Student: The target is a PqqD family protein from Pleurocapsales: MSIKITTNQSTTYKISQNHLYSEIADEAVILDLESGVYYGLNSVGVDIWQWLQQPQTKEKLLDLILEEYEVTPEQAEQDLQSILREMQAAKLLEVSEEEILN

The starting binder is this nanobody: QLQLVESGGGLVQPGGSLRLSCEASGFTISDYDMGWYRQAPGKQRELVAFIYLLYSTTYADSVKGRFTISRDNAKNTVYLQMNSLRPEDTAIYYCAAEDLFSHPGPAYWGKGTPVTVSS

Structure prediction before any mutation:
């Protein structure tokens, strides 16, 4: 019997450092200090922003979403991918690749 | 090109029901917060219902419990089920799409579908 050792790369996401952030009720405004552009976050965006104050994998973010929101895993995956894509396009994310052993 | 097309409006008696549909073309609704506004004659356009990413929803107080918004990504369509309709619900209903991170307010608007609630 052989032991199979595999390696995986795991993508982690974290909010970038070059922003000012201010909450008003359950919404927020972000100033990108490089571009001077303002962004608005609704309550969903605020939840994701708060979780991304620490490095997170997509899998962990999905677990957090399924805990907080009444959605199916498929719904959560599709919407999370849209949120991360938009945050990355707005340069709000730092994305890192980590190699992990299974 | 990029457009929202509403349908399902019409004339209905008080207490009746209508289901509005809003089909998007040229973009994918799962990338936007989607919803409905309405405008009665002589009044300002007001929010009716919105469905956000992760299926979180909001409703105007005047429609809570009577209206239900839903999203069908496979059909690229948002629905507004309107039950227990009242004369005060008479308005032109507009579908709207809002960007997650841009200016306040919708990026895209439909042309509107009229709803009349009258005996």
């Amino acid at each position: 019997m052989s032991i199979k050792i595999t390696t995986n790369q795991s993508t982690t996401y974290k909010i970038s450092q070059n922003h000012l952030y201010s909450e008003i009720a359950d919404e927020a405004v972000i100033l990108d200090l490089e571009s001077g552009v303002y962004y608005g976050l609704n309550s969903v965006g605020v939840d994701i922003w708060q979780w991304l104050q620490q490095p997170q994998t997509k899998e962990k973010l999905l677990d957090l979403i399924l805990e907080e929101y009444e959605v199916t895993p498929e719904q959560a995956e599709q919407d999370l991918q849209s949120i991360l894509r938009e945050m990355q396009a707005a340069k709000l994310l730092e994305v890192s690749e980590e190699e992990i052993l299974n | 090109q990029l457009q929202l097309v509403e349908s399902g409006g019409g004339l209905v008696q008080p207490g009746g029901s209508l289901r509005l549909s809003c089909e998007a073309s040229g973009f994918t609704i799962s990338d936007y917060d989607m919803g409905w506004y309405r405008q009665a004659p002589g009044k300002q356009r007001e929010l009716v219902a919105f469905i956000y990413l992760l299926y979180s929803t909001t409703y105007a107080d005047s429609v809570k419990g009577r209206f239900t918004i839903s999203r069908d990504n496979a059909k690229n369509t948002v629905y507004l089920q309107m039950n227990s309709l009242r004369p005060e619900d008479t308005a032109i209903y507009y579908c709207a799409a809002e960007d997650l991170f841009s200016h306040p307010g919708p990026a895209y608007w439909g042309k509107g579908t009229p709803v009349t609630v009258s005996s």

Tutor: Every structure and change in binding here is predicted, not measured.

Student: Numbering sequentially along each chain, binder L53 in CDR2 rests against D79 and I83 on a target helix. What happens to affinity when L53Y is introduced?

Tutor: Predicted affinity falls sharply, so the starting design remains the incumbent, our best so far. The mutant has no reliable pose. Tyrosine may be too bulky to lie against the helix as leucine does.

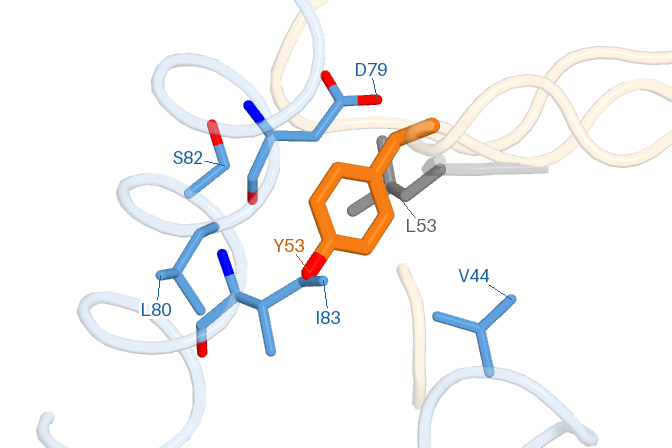
L53Y overlaid on the incumbent's pose near target D79 and I83, with the old side chain gray, the new one orange and target residues blue. Throughout, dashed lines are the polar contacts of just the one model drawn; the text counts only contacts that most of the models share.

Student: Binder S56 in CDR2 only grazes target V44 and Y69. How would S56Y change the interaction?

Tutor: It likely wouldn't change it, and serine stays. The ring settles against target V44, but that contact apparently brings no net benefit.

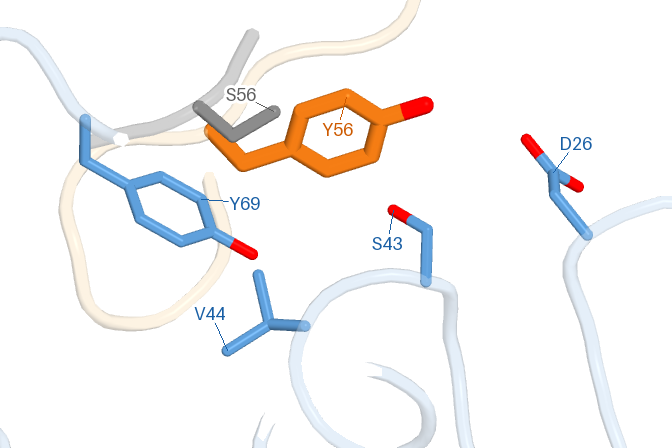
S56Y beside target S43, V44 and Y69.

Student: In CDR3, binder F101 contacts target Y39, L41, E86 and M87. Tell me what F101N does to affinity.

Tutor: It lowers predicted affinity greatly, and the mutant cannot be placed with confidence. A small, polar amide is probably a poor partner for this largely hydrophobic patch.

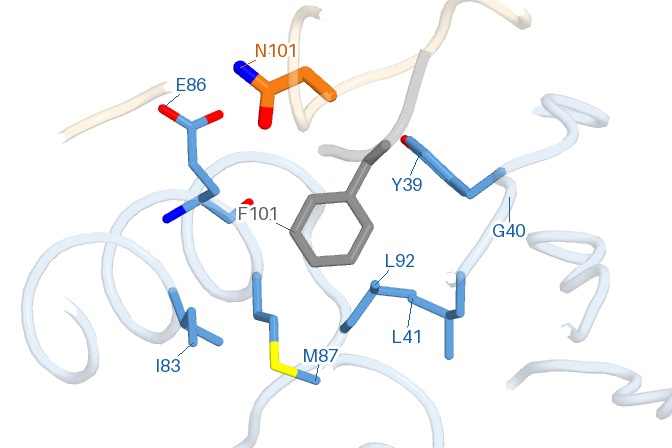
F101N overlaid on the incumbent's pose, with target Y39, L41, E86 and M87.

Student: Binder Y55 in CDR2 lies against target V71 and Q75. What happens with Y55G?

Tutor: Computed affinity falls steeply, and no dependable pose emerges. Glycine removes the side chain covering those residues and may also loosen the loop.

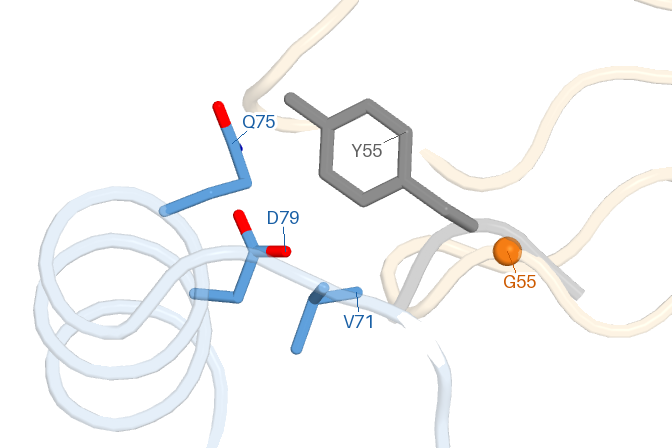
Y55G near target V71, Q75 and D79.

Student: Binder D31 in CDR1 hydrogen-bonds to target S82 and forms a salt bridge with target R85. How would D31Y change the interaction?

Tutor: It would be expected to weaken it severely, and the binding geometry becomes uncertain. Tyrosine has no negative charge to pair with the arginine, and its bulk may also disrupt the bond to the serine.

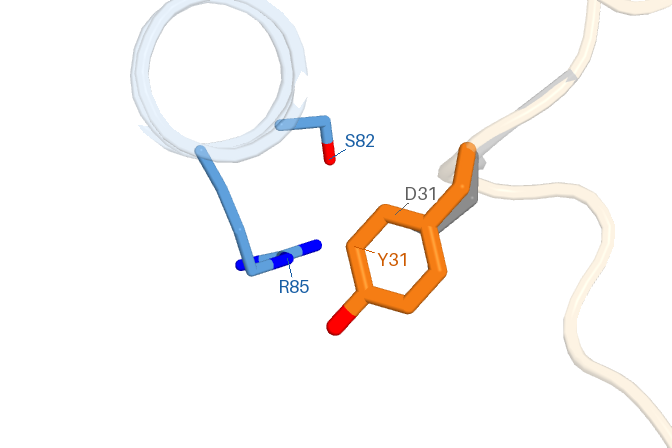
D31Y overlaid on the incumbent's pose, with target S82 and R85.

Student: Back at binder L53, against target D79 and I83, tell me what L53F does.

Tutor: It lowers modelled affinity drastically, with no trustworthy pose. Phenylalanine lacks tyrosine's hydroxyl, so the shared problem is probably the size or shape of the ring.

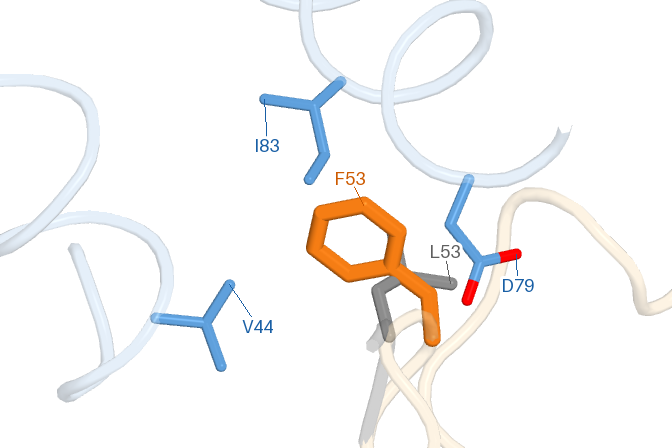
L53F overlaid on the incumbent's pose, with target V44, D79 and I83.

Student: What happens to affinity with F101L, which replaces the binder ring touching target Y39, L41, E86 and M87?

Tutor: Predicted affinity rises, and this mutant becomes the incumbent. Leucine keeps target Y39, E86 and M87, gives up L41, and makes a backbone-to-backbone hydrogen bond with G40. Elsewhere, binder H103 gains contact with target G40, while binder L54 loses target I83. A smaller hydrophobic side chain may let CDR3 settle closer to the target strand.

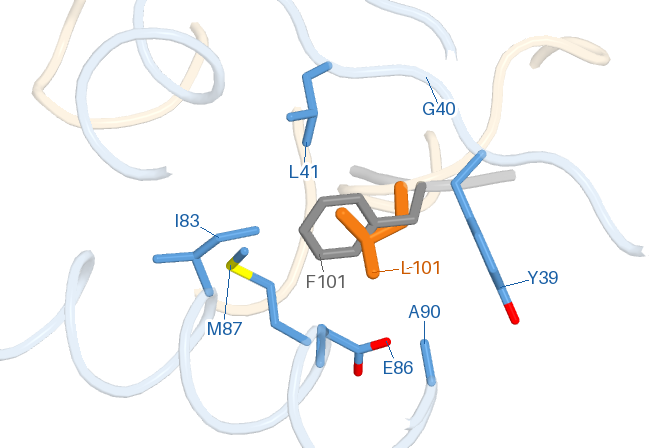
F101L among target Y39, G40, L41, E86 and M87.

Student: Binder L101 now touches target Y39, E86 and M87 and bonds to G40. How would L101Q change the interaction?

Tutor: It would weaken it greatly, by prediction, leaving no convincing pose. Glutamine is longer than asparagine yet also fares badly, which points to polarity more than reach.

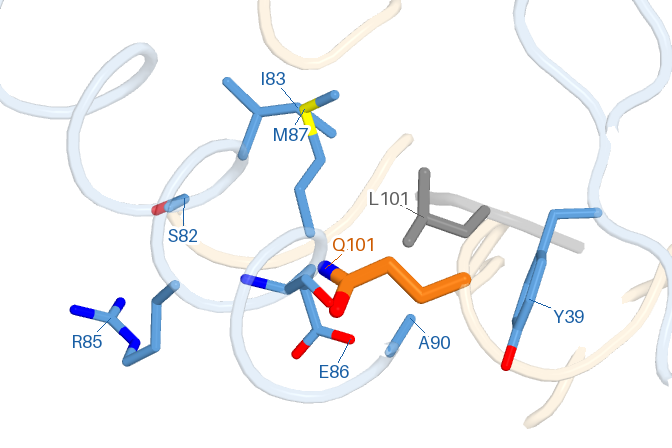
L101Q overlaid on the incumbent's pose, with target Y39, E86 and M87.

Student: Starting from that same leucine and its contacts, tell me what L101Y does.

Tutor: It lowers expected affinity sharply, and the placement is unreliable, so leucine stays. Since phenylalanine is accommodated here, tyrosine's extra hydroxyl may crowd the patch or be buried without a partner.

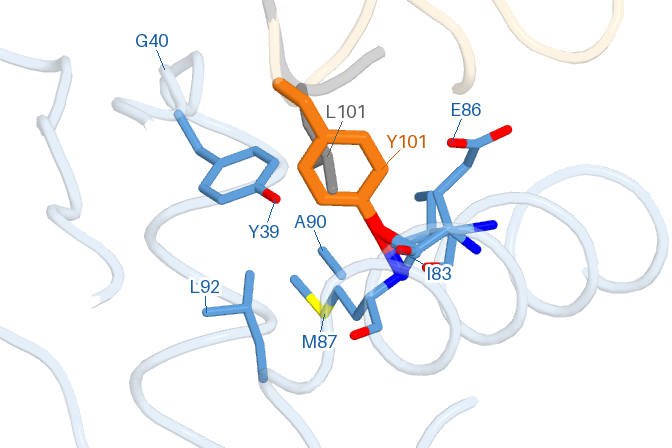
L101Y among target Y39, M87, A90 and L92.

Student: Binder H103 in CDR3 sits against target G40. What happens when H103Y is introduced?

Tutor: Predicted affinity holds about steady, so histidine stays. Tyrosine spreads over target V29, Y38, Y39 and G40, and binder L101 reaches target L92. However, binder S30 loses its hold on target Q78 and S82, including the hydrogen bonds. The gains in CDR3 may be cancelled by the losses in CDR1.

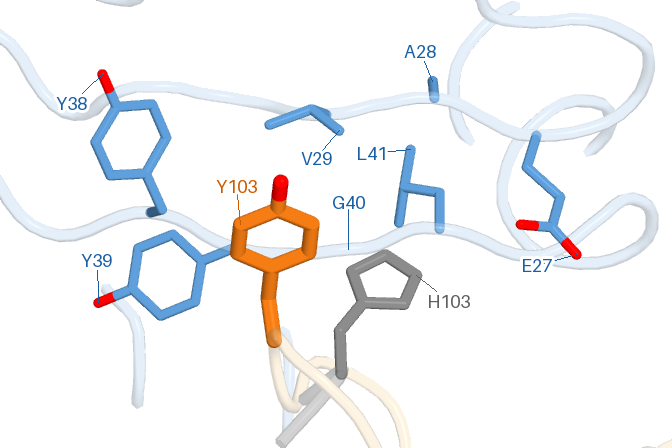
H103Y beside target V29, Y38, Y39 and G40.

Student: How would Y55S change the interaction, given that the binder's tyrosine leans on target V71 and Q75?

Tutor: It would weaken the modelled interaction. Serine loses target V71 and only brushes Q75, so it is probably too short to cover the surface under the ring.

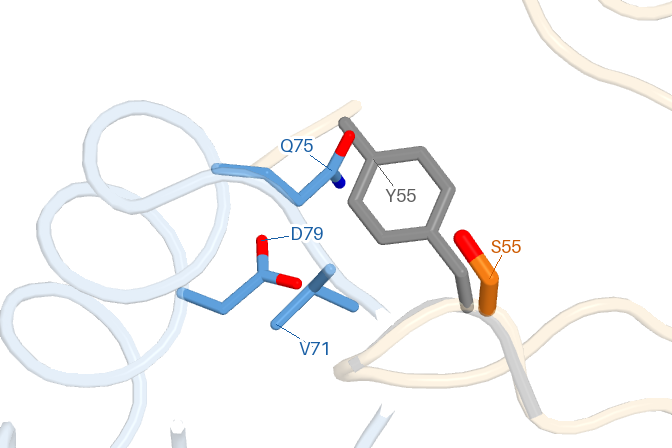
Y55S near target V71, Q75 and D79.

Student: Tell me what Y55G does at that same contact, now that the incumbent carries F101L.

Tutor: It again lowers predicted affinity greatly, without a credible pose. The improvement in CDR3 apparently cannot make up for losing this CDR2 side chain.

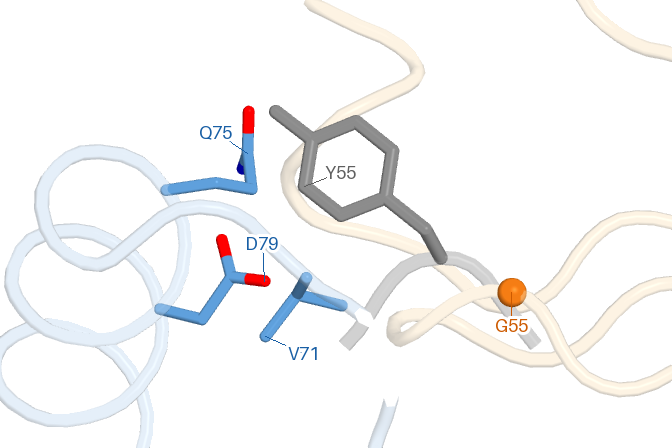
Y55G in the binder carrying F101L, near target V71, Q75 and D79.

Student: And what happens with Y55M, which offers target V71 and Q75 a methionine in place of the ring?

Tutor: Computed affinity falls a long way, so tyrosine stays. Methionine still touches both residues, and binder H103 even gains target Y39, so the contacts don't explain the loss. A flat, rigid ring may supply something a flexible chain cannot.

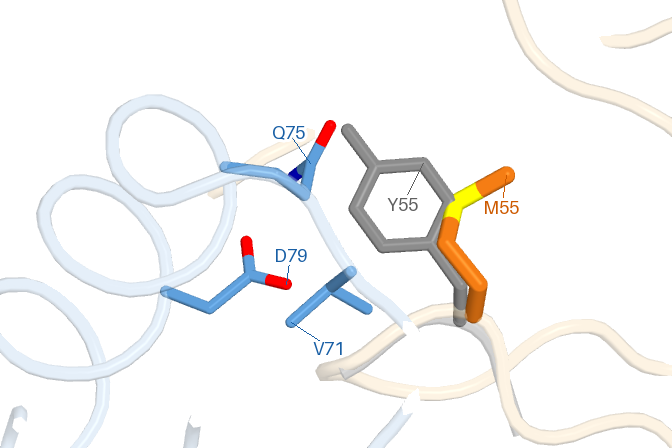
Y55M near target V71, Q75 and D79.

Student: Binder L54 in CDR2 nestles among target V44, I65, Y69 and D79, with a backbone hydrogen bond to D79. How would L54I change the interaction?

Tutor: It is predicted to weaken it severely, and no clear pose results. Isoleucine is as large as leucine and similarly hydrophobic, but it branches nearer the backbone, which may suit neither the pocket nor the loop.

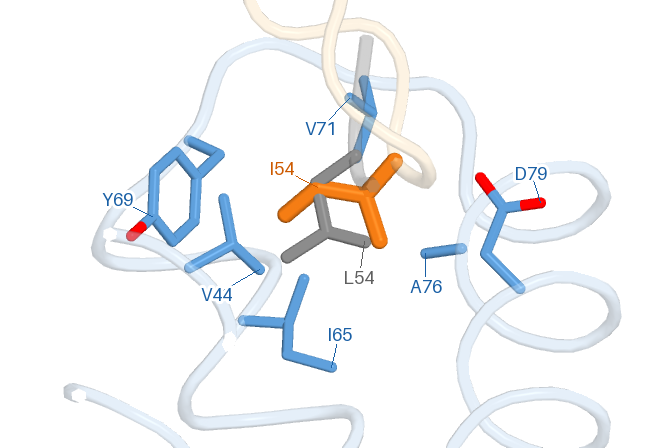
L54I among target V44, I65, Y69 and D79.

Student: For the same leucine in that pocket, tell me what L54W does.

Tutor: It lowers expected affinity steeply, and the mutant's position on the target is uncertain. Tryptophan's double ring is probably more than the pocket can hold.

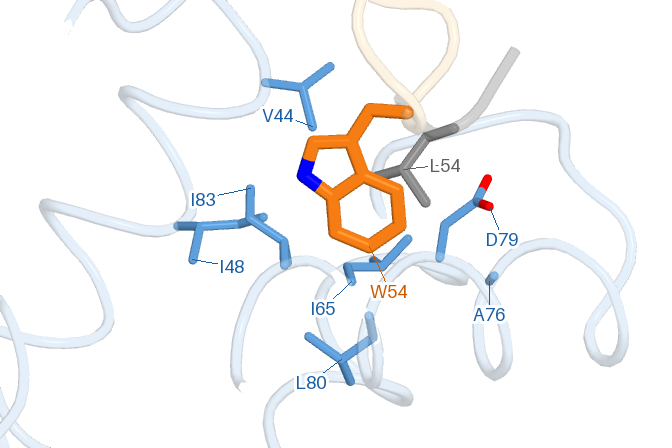
L54W among target V44, I48, I65, D79 and L80.

Student: What happens with L54F, again replacing the leucine beside target V44, I65, Y69 and D79?

Tutor: Predicted affinity rises, and L54F joins F101L in the incumbent. Phenylalanine keeps those contacts and the backbone hydrogen bond, while also reaching target I48, A76 and L80. A single ring seems to fill hydrophobic space between the helices that leucine leaves empty.

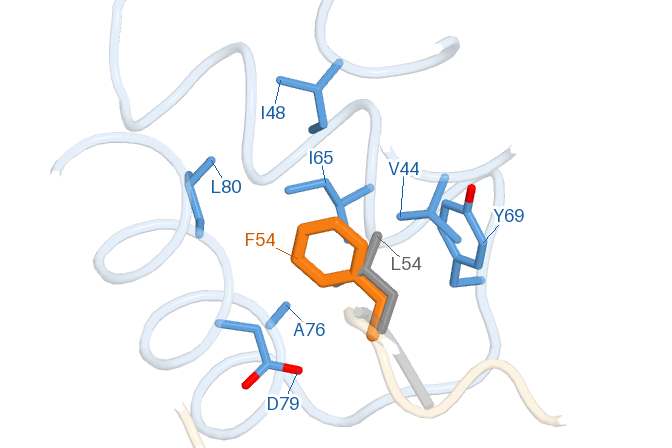
L54F among target V44, I48, I65, Y69, A76, D79 and L80.

Student: Binder G105 in CDR3 has no consistent contact with the target. How would G105L change the interaction?

Tutor: It would strengthen the modelled interaction, and the substitution is kept. Leucine makes no lasting contact either, but binder H103 now touches and hydrogen-bonds to target E27 and pairs backbones with target G40. Binder S30 loses its backbone hydrogen bond to target S82, and binder framework residue N73 loses its bond to target Q78. The benefit looks indirect: replacing a flexible glycine may steady CDR3 against the target's strands.

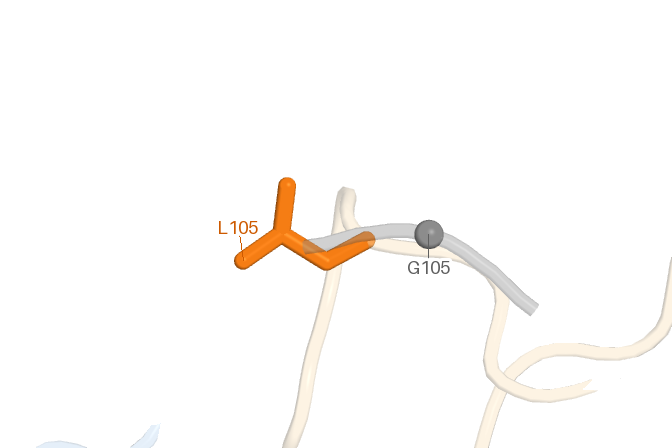
G105L, with no target residue close enough to be drawn.

Student: Which design is best overall?

Tutor: The one carrying L54F, F101L and G105L, which has a confidently modelled interface and is predicted to bind far better than the start: QLQLVESGGGLVQPGGSLRLSCEASGFTISDYDMGWYRQAPGKQRELVAFIYLFYSTTYADSVKGRFTISRDNAKNTVYLQMNSLRPEDTAIYYCAAEDLLSHPLPAYWGKGTPVTVSS

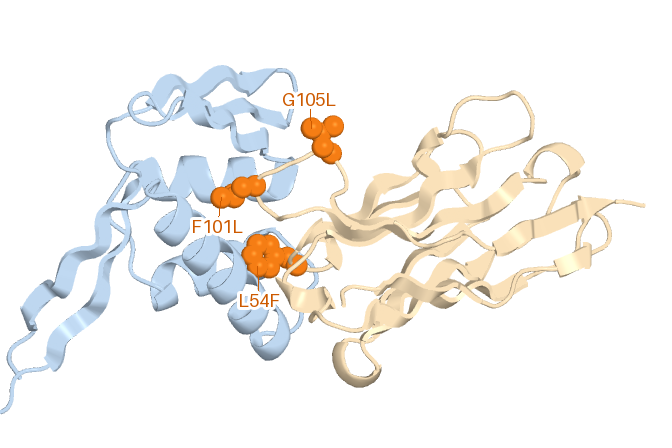
The final complex, with the target pale blue, the binder pale orange and the side chains that differ from the start as orange spheres.

Student: So what does this target want from a binder?

Tutor: The predictions favor closely fitted hydrophobic side chains in CDR2 and CDR3. Binder position 54 does best with phenylalanine in the pocket lined by target V44, I48, I65 and L80. Beside it, binder 53 prefers leucine against target D79 and I83, and binder 55 prefers tyrosine over target V71 and Q75. In CDR3, they favor leucine at 101 against target Y39 and M87, backbone pairing with target G40, and leucine over glycine at binder 105.

Around that core, they favor keeping binder D31 paired with target S82 and R85. Binder D33 also bonds to target N42, and binder R71 forms a salt bridge with target D79, though no mutant tests either.

On the binder, the predictions argue against aromatic rings at 53, isoleucine or tryptophan at 54, small or flexible replacements at 55, and amides or tyrosine at 101. Extra contact alone is not enough: tyrosine at 56 or 103 touches more of the target locally without improving predicted binding.